Nanobody design against a Xanthomonas YezG family immunity protein

The nanobody covered a surface of the Xanthomonas YezG family immunity protein where the N-terminal helix lies beside two strands and the short turn joining them. Structures and binding outcomes alike were computed here, and none was measured.

Target sequence: MKSDNEIYNEIASILVDAAPADAEKLKINAEMKHGDDHCKSVYYYENKDGHEDWFIPNGKDINEKIMDLLIDLRRYFRLNNLFKDGSPWVAISMVIDINKSKVYSDFFYE

Starting nanobody: QVQLQESGGGLVQAGGSLRLSCAASGGSIRFYNVGWFRQAPGKEREFVAASSKSGGSTYYADSVRGRFTISRDNAKNTVYLEMNSLKPEDTAVYYCAATLLSPSNVRSPSEYAFWGQGTQVTVSS

Predicted complex (target, then binder):
């Protein structure tokens, strides 16, 4: 099973290739339900001048690839007993700081 | 996402030199911190060298410092390991590995998310 670090790296790898070339930060807001069959993702970038805008990822099946990785991340949380109150999170906000090579995640529960 | 393939291994006499290449595809190597690791039969995978994505920081195992040099050529999407003054104890399968997110311990294999298949280096006396 993939570690959380491996999953974050794979998400970041996909998004840096799919984002505008001048992006310095990337954000994904992903809304999931309790099942493994729904994921609504919105993607944002920020350039060096602080300009922030949404974008449509450039590439084939990006939403599907991201959904699969987020399902893997929820499984990682489940197997490691990381859920708040034992119930899975239903949304995630993730920021990828390309320059600092860091990821920051917030998880949202019902 | 990035895929890595090592090349340049082979049989060399002690005191000789080899240059290993780690060619990236499916992504741009410029975004990645890259490390070289090696594994001899019956031993754990051990750290050899690493380069930060900017190239401003390089790290070496004590056993290879002064003999090995890591470098990168982002235009060729490739990272290199120049190995000089080779010794029989350098005999191993050499792996390149990459991570986009900064490793907290650059020397630990668990910090790297993407791995090549390896290339054999054999140093004879």

Numbering runs sequentially along each chain, with no antibody scheme. At the start, the binder's CDR3 lay across the target helix from Asn5 to Val16 and reached the strand at Ser101 to Val103. CDR1 met target Ser13, Val16 and Ile98, and CDR2 hydrogen bonded to the turn. Each trial made one replacement in the incumbent, the best design up to that point.

Trial 1 was L100N in CDR3, where the leucine rested against target Ala12 and Val16 and made backbone hydrogen bonds to Asn9 and Ser101. The variant was predicted to bind much more weakly and was dropped. It could not be placed reliably on the target. A polar amide was probably a poor partner for that nonpolar patch.

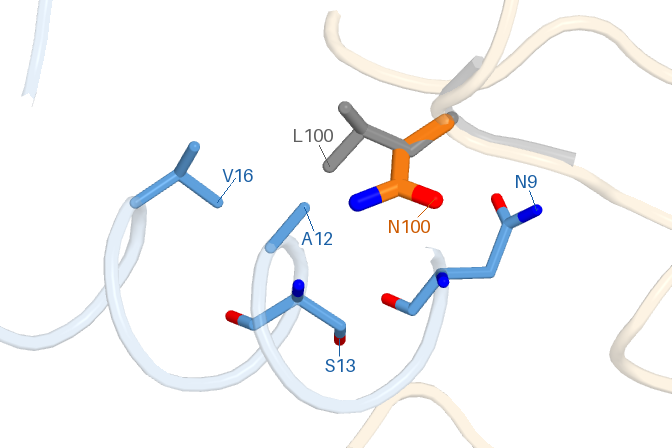
L100N overlaid on the earlier pose, with the old side chain gray, the new one orange, and target Asn9, Ala12, Ser13 and Val16 blue. In every panel, a dashed line is a polar contact in that particular model; the text goes by what most predictions agree on, which may be fewer bonds.

Trial 2, T99I, replaced a CDR3 threonine that hydrogen bonded to target Asn9. The result was a large predicted loss, so the starting design stayed. No dependable binding geometry emerged. Isoleucine both removes a hydroxyl and adds bulk, and this trial alone could not separate the two effects.

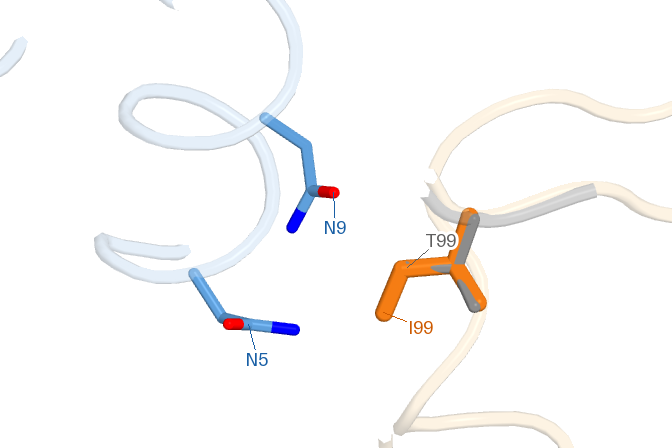
T99I with target Asn5 and Asn9.

In trial 3, L101I altered the CDR3 leucine that lay against target Tyr8, Asn9, Lys102 and Val103, with a backbone hydrogen bond to Asn9. It came out ahead in the prediction and became the incumbent. Isoleucine kept all those contacts except Lys102. Branching nearer the backbone may have fitted the space between helix and strand better, or steadied the loop.

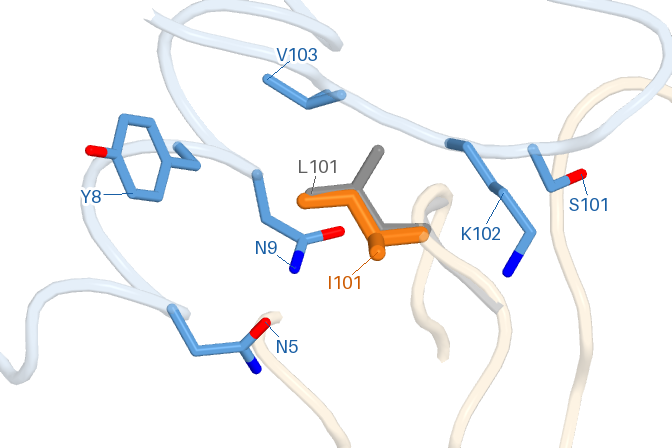
L101I with target Asn5, Tyr8, Asn9, Ser101, Lys102 and Val103.

Trial 4 tested I101Q, exchanging the isoleucine now seated on target Tyr8, Asn9 and Val103. This was computed to be strongly unfavorable, and isoleucine stayed. The prediction gave no trustworthy arrangement of the complex. The likely cost was burying an amide against aromatic and aliphatic side chains.

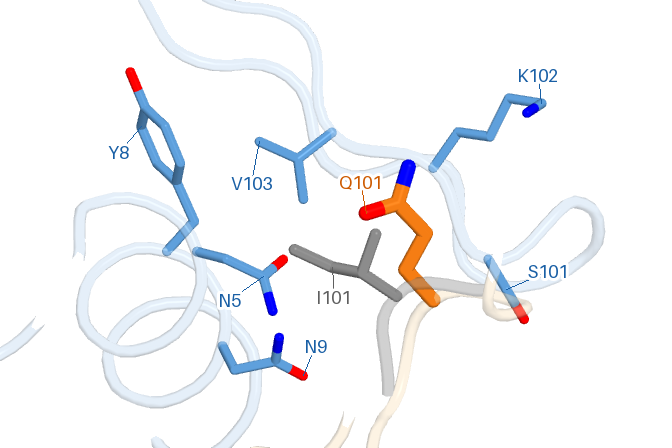
I101Q overlaid on the earlier pose, near target Tyr8, Asn9 and Val103.

Trial 5 was E111A, at a CDR3 glutamate whose backbone hydrogen bonded to target Asn5. Predicted binding was essentially unchanged, and the replacement was not kept. Alanine only grazed Asn5, and binder Lys53 lost a hydrogen bond to the backbone of target Asn99. The acidic side chain apparently contributed little.

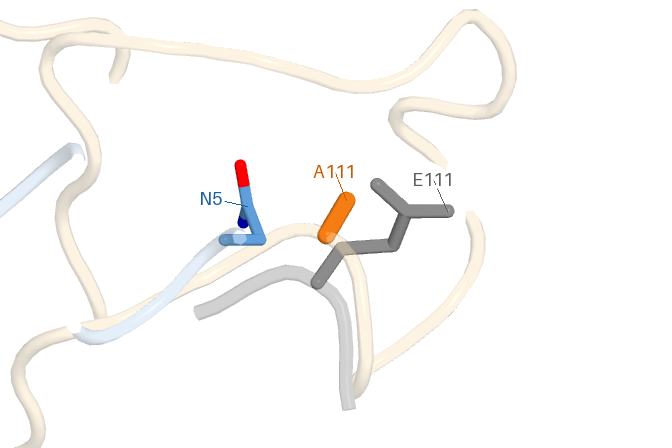
E111A with target Asn5.

Trial 6, L100F, returned to the binder leucine over target Ala12 and Val16. The variant was predicted to bind more tightly, and Phe100 joined Ile101 in the incumbent. The ring kept both packing contacts and also reached target Ile96, Ile98, Ser101 and Val103. The backbone hydrogen bond to Asn9 persisted, while that to Ser101 disappeared. Phenylalanine seemed to fill a hydrophobic groove between helix and strands that leucine had only partly occupied.

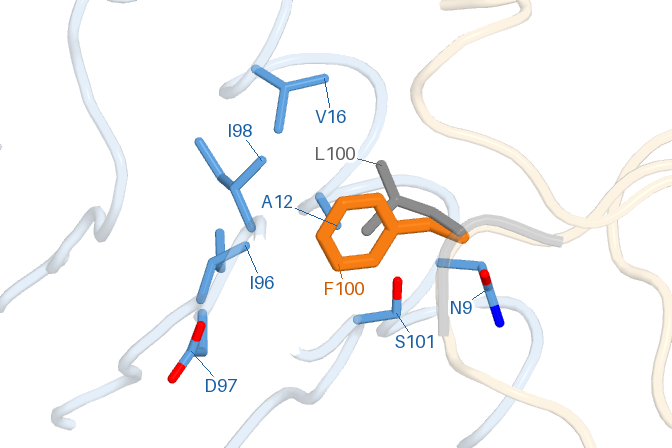
L100F with target Asn9, Ala12, Val16, Ile96, Ile98 and Ser101.

In trial 7, I101Y put a ring at the neighboring binder position, where isoleucine contacted target Tyr8, Asn9 and Val103. It came out far behind in the prediction and was discarded. With no reliable pose to inspect, the cause was uncertain, but tyrosine was plausibly too large for this site.

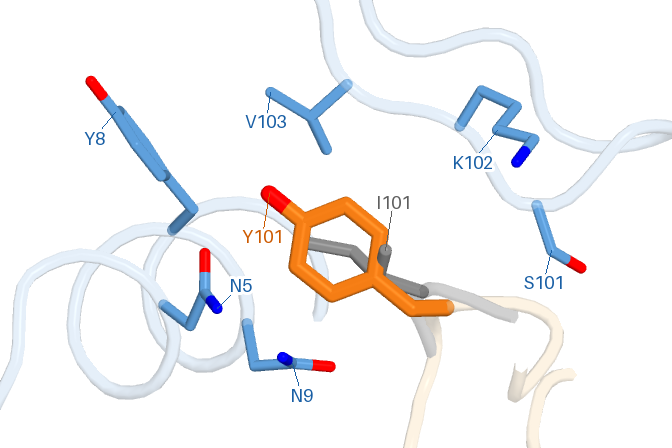
I101Y with target Tyr8, Asn9, Lys102 and Val103.

Trial 8 made K53Q in CDR2. The lysine hydrogen bonded to target Ser101 and to the backbone of Ile98 and Asn99. The variant was expected to be a weaker binder, so lysine remained. Glutamine held on to Ile98 and Ser101 but lost Asn99. A long side chain ending in a positive charge probably suited the backbone carbonyls of the turn better than a neutral amide did.

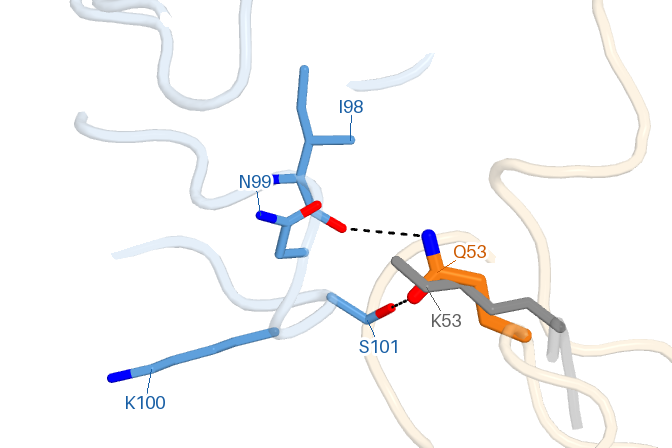
K53Q with target Ile98, Asn99, Lys100 and Ser101.

Trial 9, G27K, changed a CDR1 glycine that just brushed target Asp17. A large predicted loss followed, and glycine was retained. The variant had no well-defined placement, despite the opposite charges of lysine and aspartate. So faint an original contact did not explain the loss; the loop may have needed glycine's flexibility or small size.

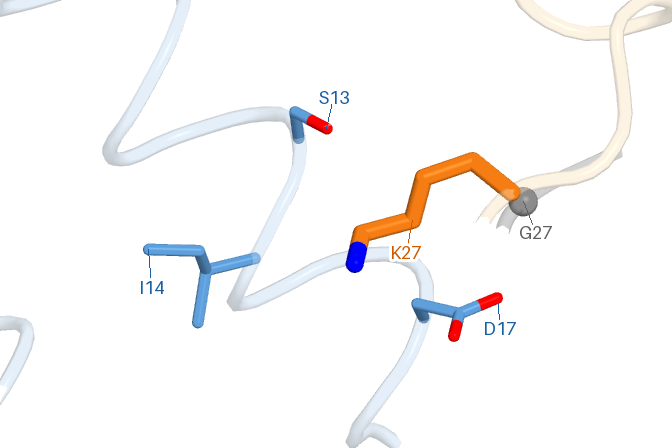
G27K with target Ser13, Ile14 and Asp17.

Trial 10 was Y32N, at a CDR1 tyrosine that both hydrogen bonded to and leaned on target Ser13. It came out about level with the incumbent and was not adopted. Asparagine made no lasting contact, and binder Ile101 lost its packing against target Tyr8. However, binder Ser28 gained backbone and side-chain hydrogen bonds to target Asp17, which may have compensated.

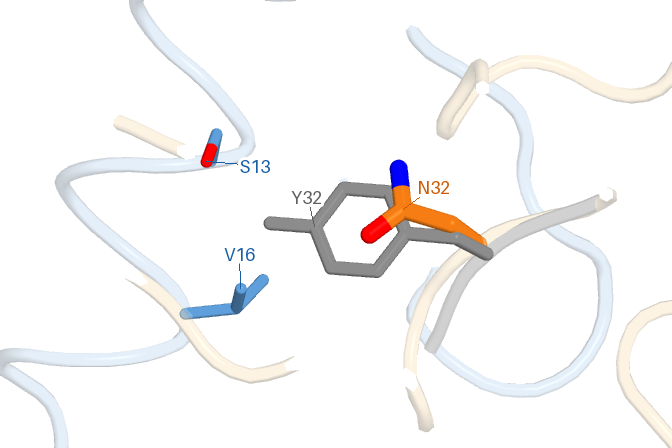
Y32N with target Ser13 and Val16.

In trial 11, I101V shortened the binder isoleucine that touched target Tyr8, Asn9 and Val103. The variant was predicted to bind far more weakly and was set aside. Valine kept the Asn9 and Val103 contacts but no longer reached Tyr8, and binder Phe100 lost contact with target Val16. Together with the other replacements here, this suggested a need for an aliphatic side chain of closely defined size.

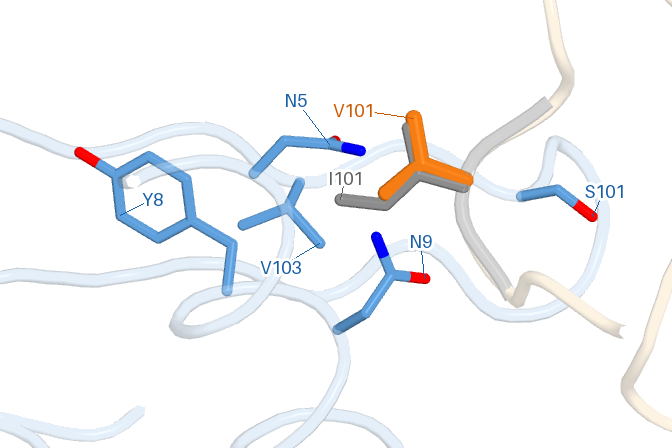
I101V with target Asn5, Tyr8, Asn9, Ser101 and Val103.

Trial 12, F100H, exchanged the binder ring lying among target Ala12, Val16, Ile96, Ile98, Ser101 and Val103. It was computed to be highly unfavorable, leaving phenylalanine in place. No convincing bound structure was obtained. As with asparagine earlier, polarity was the likely problem, and a flat ring alone did not appear to satisfy the groove.

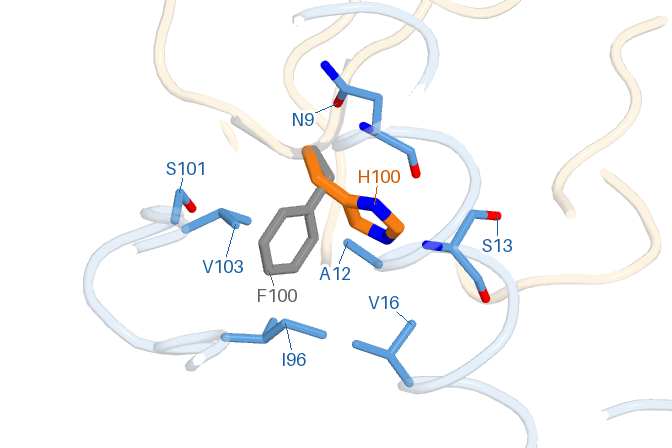
F100H overlaid on the earlier pose, near target Ala12, Val16, Ile96 and Val103.

Trial 13 tested S110N, at a CDR3 serine in marginal contact with target Asn5. The prediction hardly moved, and the incumbent stood. Asparagine touched Asn5 just as lightly, consistent with a position at the rim of the interface.

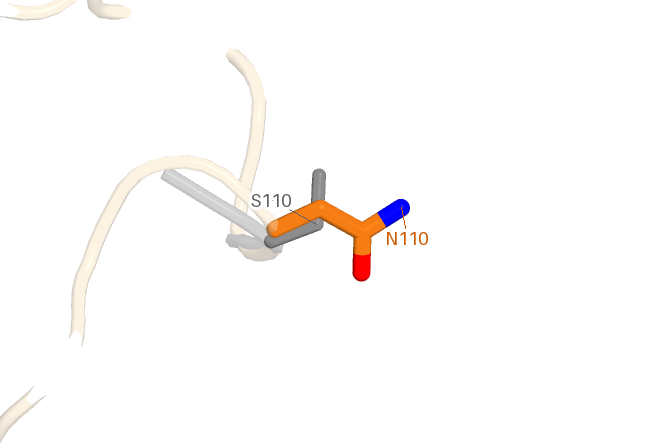
S110N, with no target residue near enough to be drawn.

Trial 14 was T99N, again at the binder threonine that hydrogen bonded to target Asn9. The variant was expected to be a much weaker binder and was not kept. Asparagine still bonded to Asn9, while binder Lys53 lost its bond to the backbone of target Asn99. That same bond had been lost harmlessly in trial 5, so the contacts did not account for the result. The larger side chain may have crowded the loop.

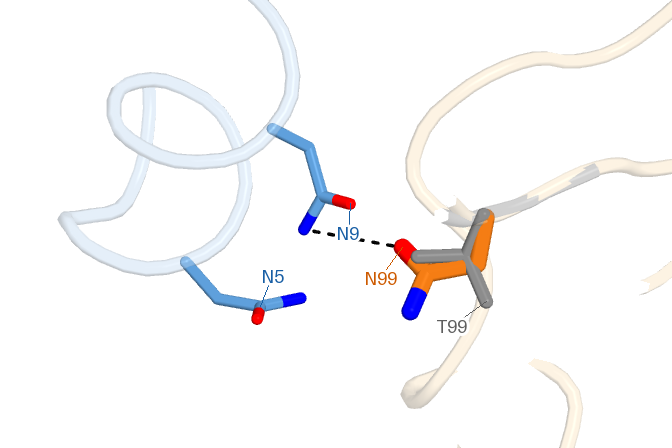
T99N with target Asn5 and Asn9.

In trial 15, T99A removed the hydroxyl from that same threonine, the partner of target Asn9. This brought a predicted gain, and Ala99 entered the incumbent. Alanine scarcely reached Asn9, and binder Phe100 lost its packing on target Val103, so added contacts were not the reason. Since both larger residues had fared badly, small size probably mattered more here than the hydrogen bond.

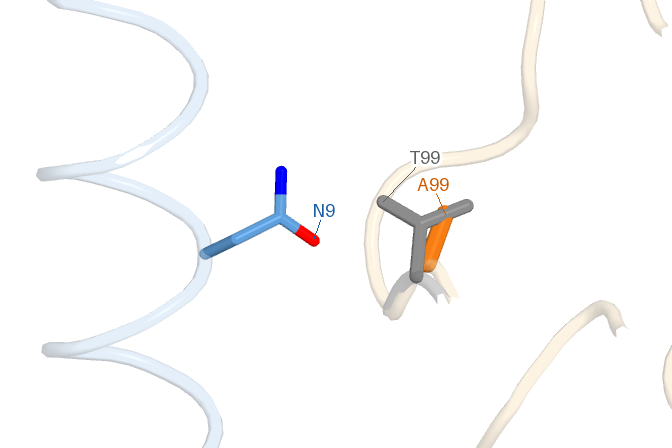
T99A with target Asn9.

Trial 16, S28H, replaced a CDR1 serine that skimmed target Asp17. Predicted binding stayed about the same, and serine was kept. Histidine made equally slight contact with Asp17. Elsewhere, binder Ala113 gained packing on target Glu6 and binder Phe100 lost it on target Ser101, shifts that may have offset each other.

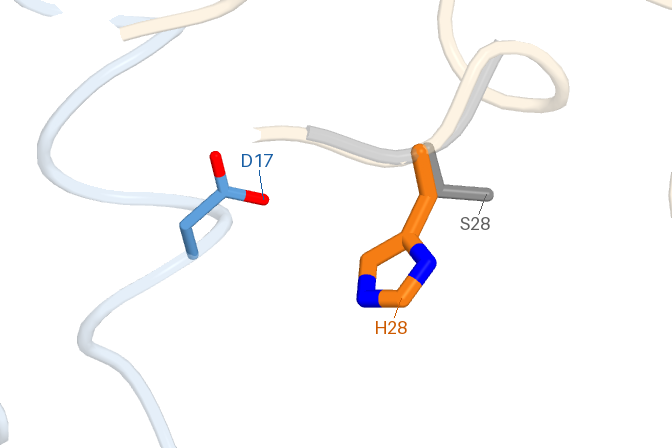
S28H with target Asp17.

Trial 17 was G26R, at a CDR1 glycine that lightly touched target Asp17. The variant was predicted to bind more tightly and became the incumbent. Arginine itself had no persistent contact with the target. Instead, the backbone of binder Gln1 gained a hydrogen bond to Asp17, and binder Tyr32 gained packing on target Ser13. The benefit may have been indirect, through a shift of CDR1 and the N-terminus or a general attraction to the acidic target.

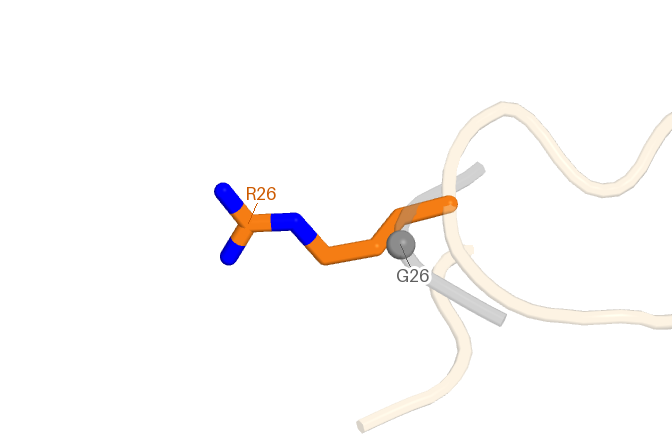
G26R, with no target residue near enough to be drawn.

The design from trial 17 was the best overall, carrying G26R, T99A, L100F and L101I. It was predicted to bind far more tightly than the starting nanobody, and its interface was modelled with confidence.

Final nanobody: QVQLQESGGGLVQAGGSLRLSCAASRGSIRFYNVGWFRQAPGKEREFVAASSKSGGSTYYADSVRGRFTISRDNAKNTVYLEMNSLKPEDTAVYYCAAAFISPSNVRSPSEYAFWGQGTQVTVSS

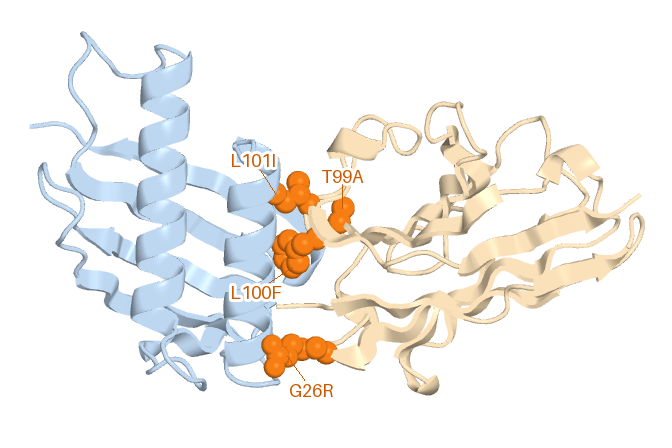
The final complex, with the target pale blue, the binder pale orange, and side chains that differ from the start as orange spheres.

The predictions favored a binder anchored by CDR3 positions 100 and 101, both with backbone hydrogen bonds to target Asn9. Position 100 did best with a large nonpolar ring spanning target Ala12, Val16, Ile96, Ile98 and Val103. Position 101 did best with isoleucine against target Tyr8 and Val103, and position 99 with a small alanine. Binder Lys53 was preferred to glutamine at the target's turn, and Arg26 to glycine, apparently without direct contact. Binder Phe31, Ser102, Ala113 and Phe114 also lined the interface but were never varied, while positions 28, 32, 110 and 111 each tolerated the one replacement tried. The predictions argued against polar side chains at 100 or 101, residues as small as valine or as large as tyrosine at 101, added bulk at 99, and lysine in place of Gly27.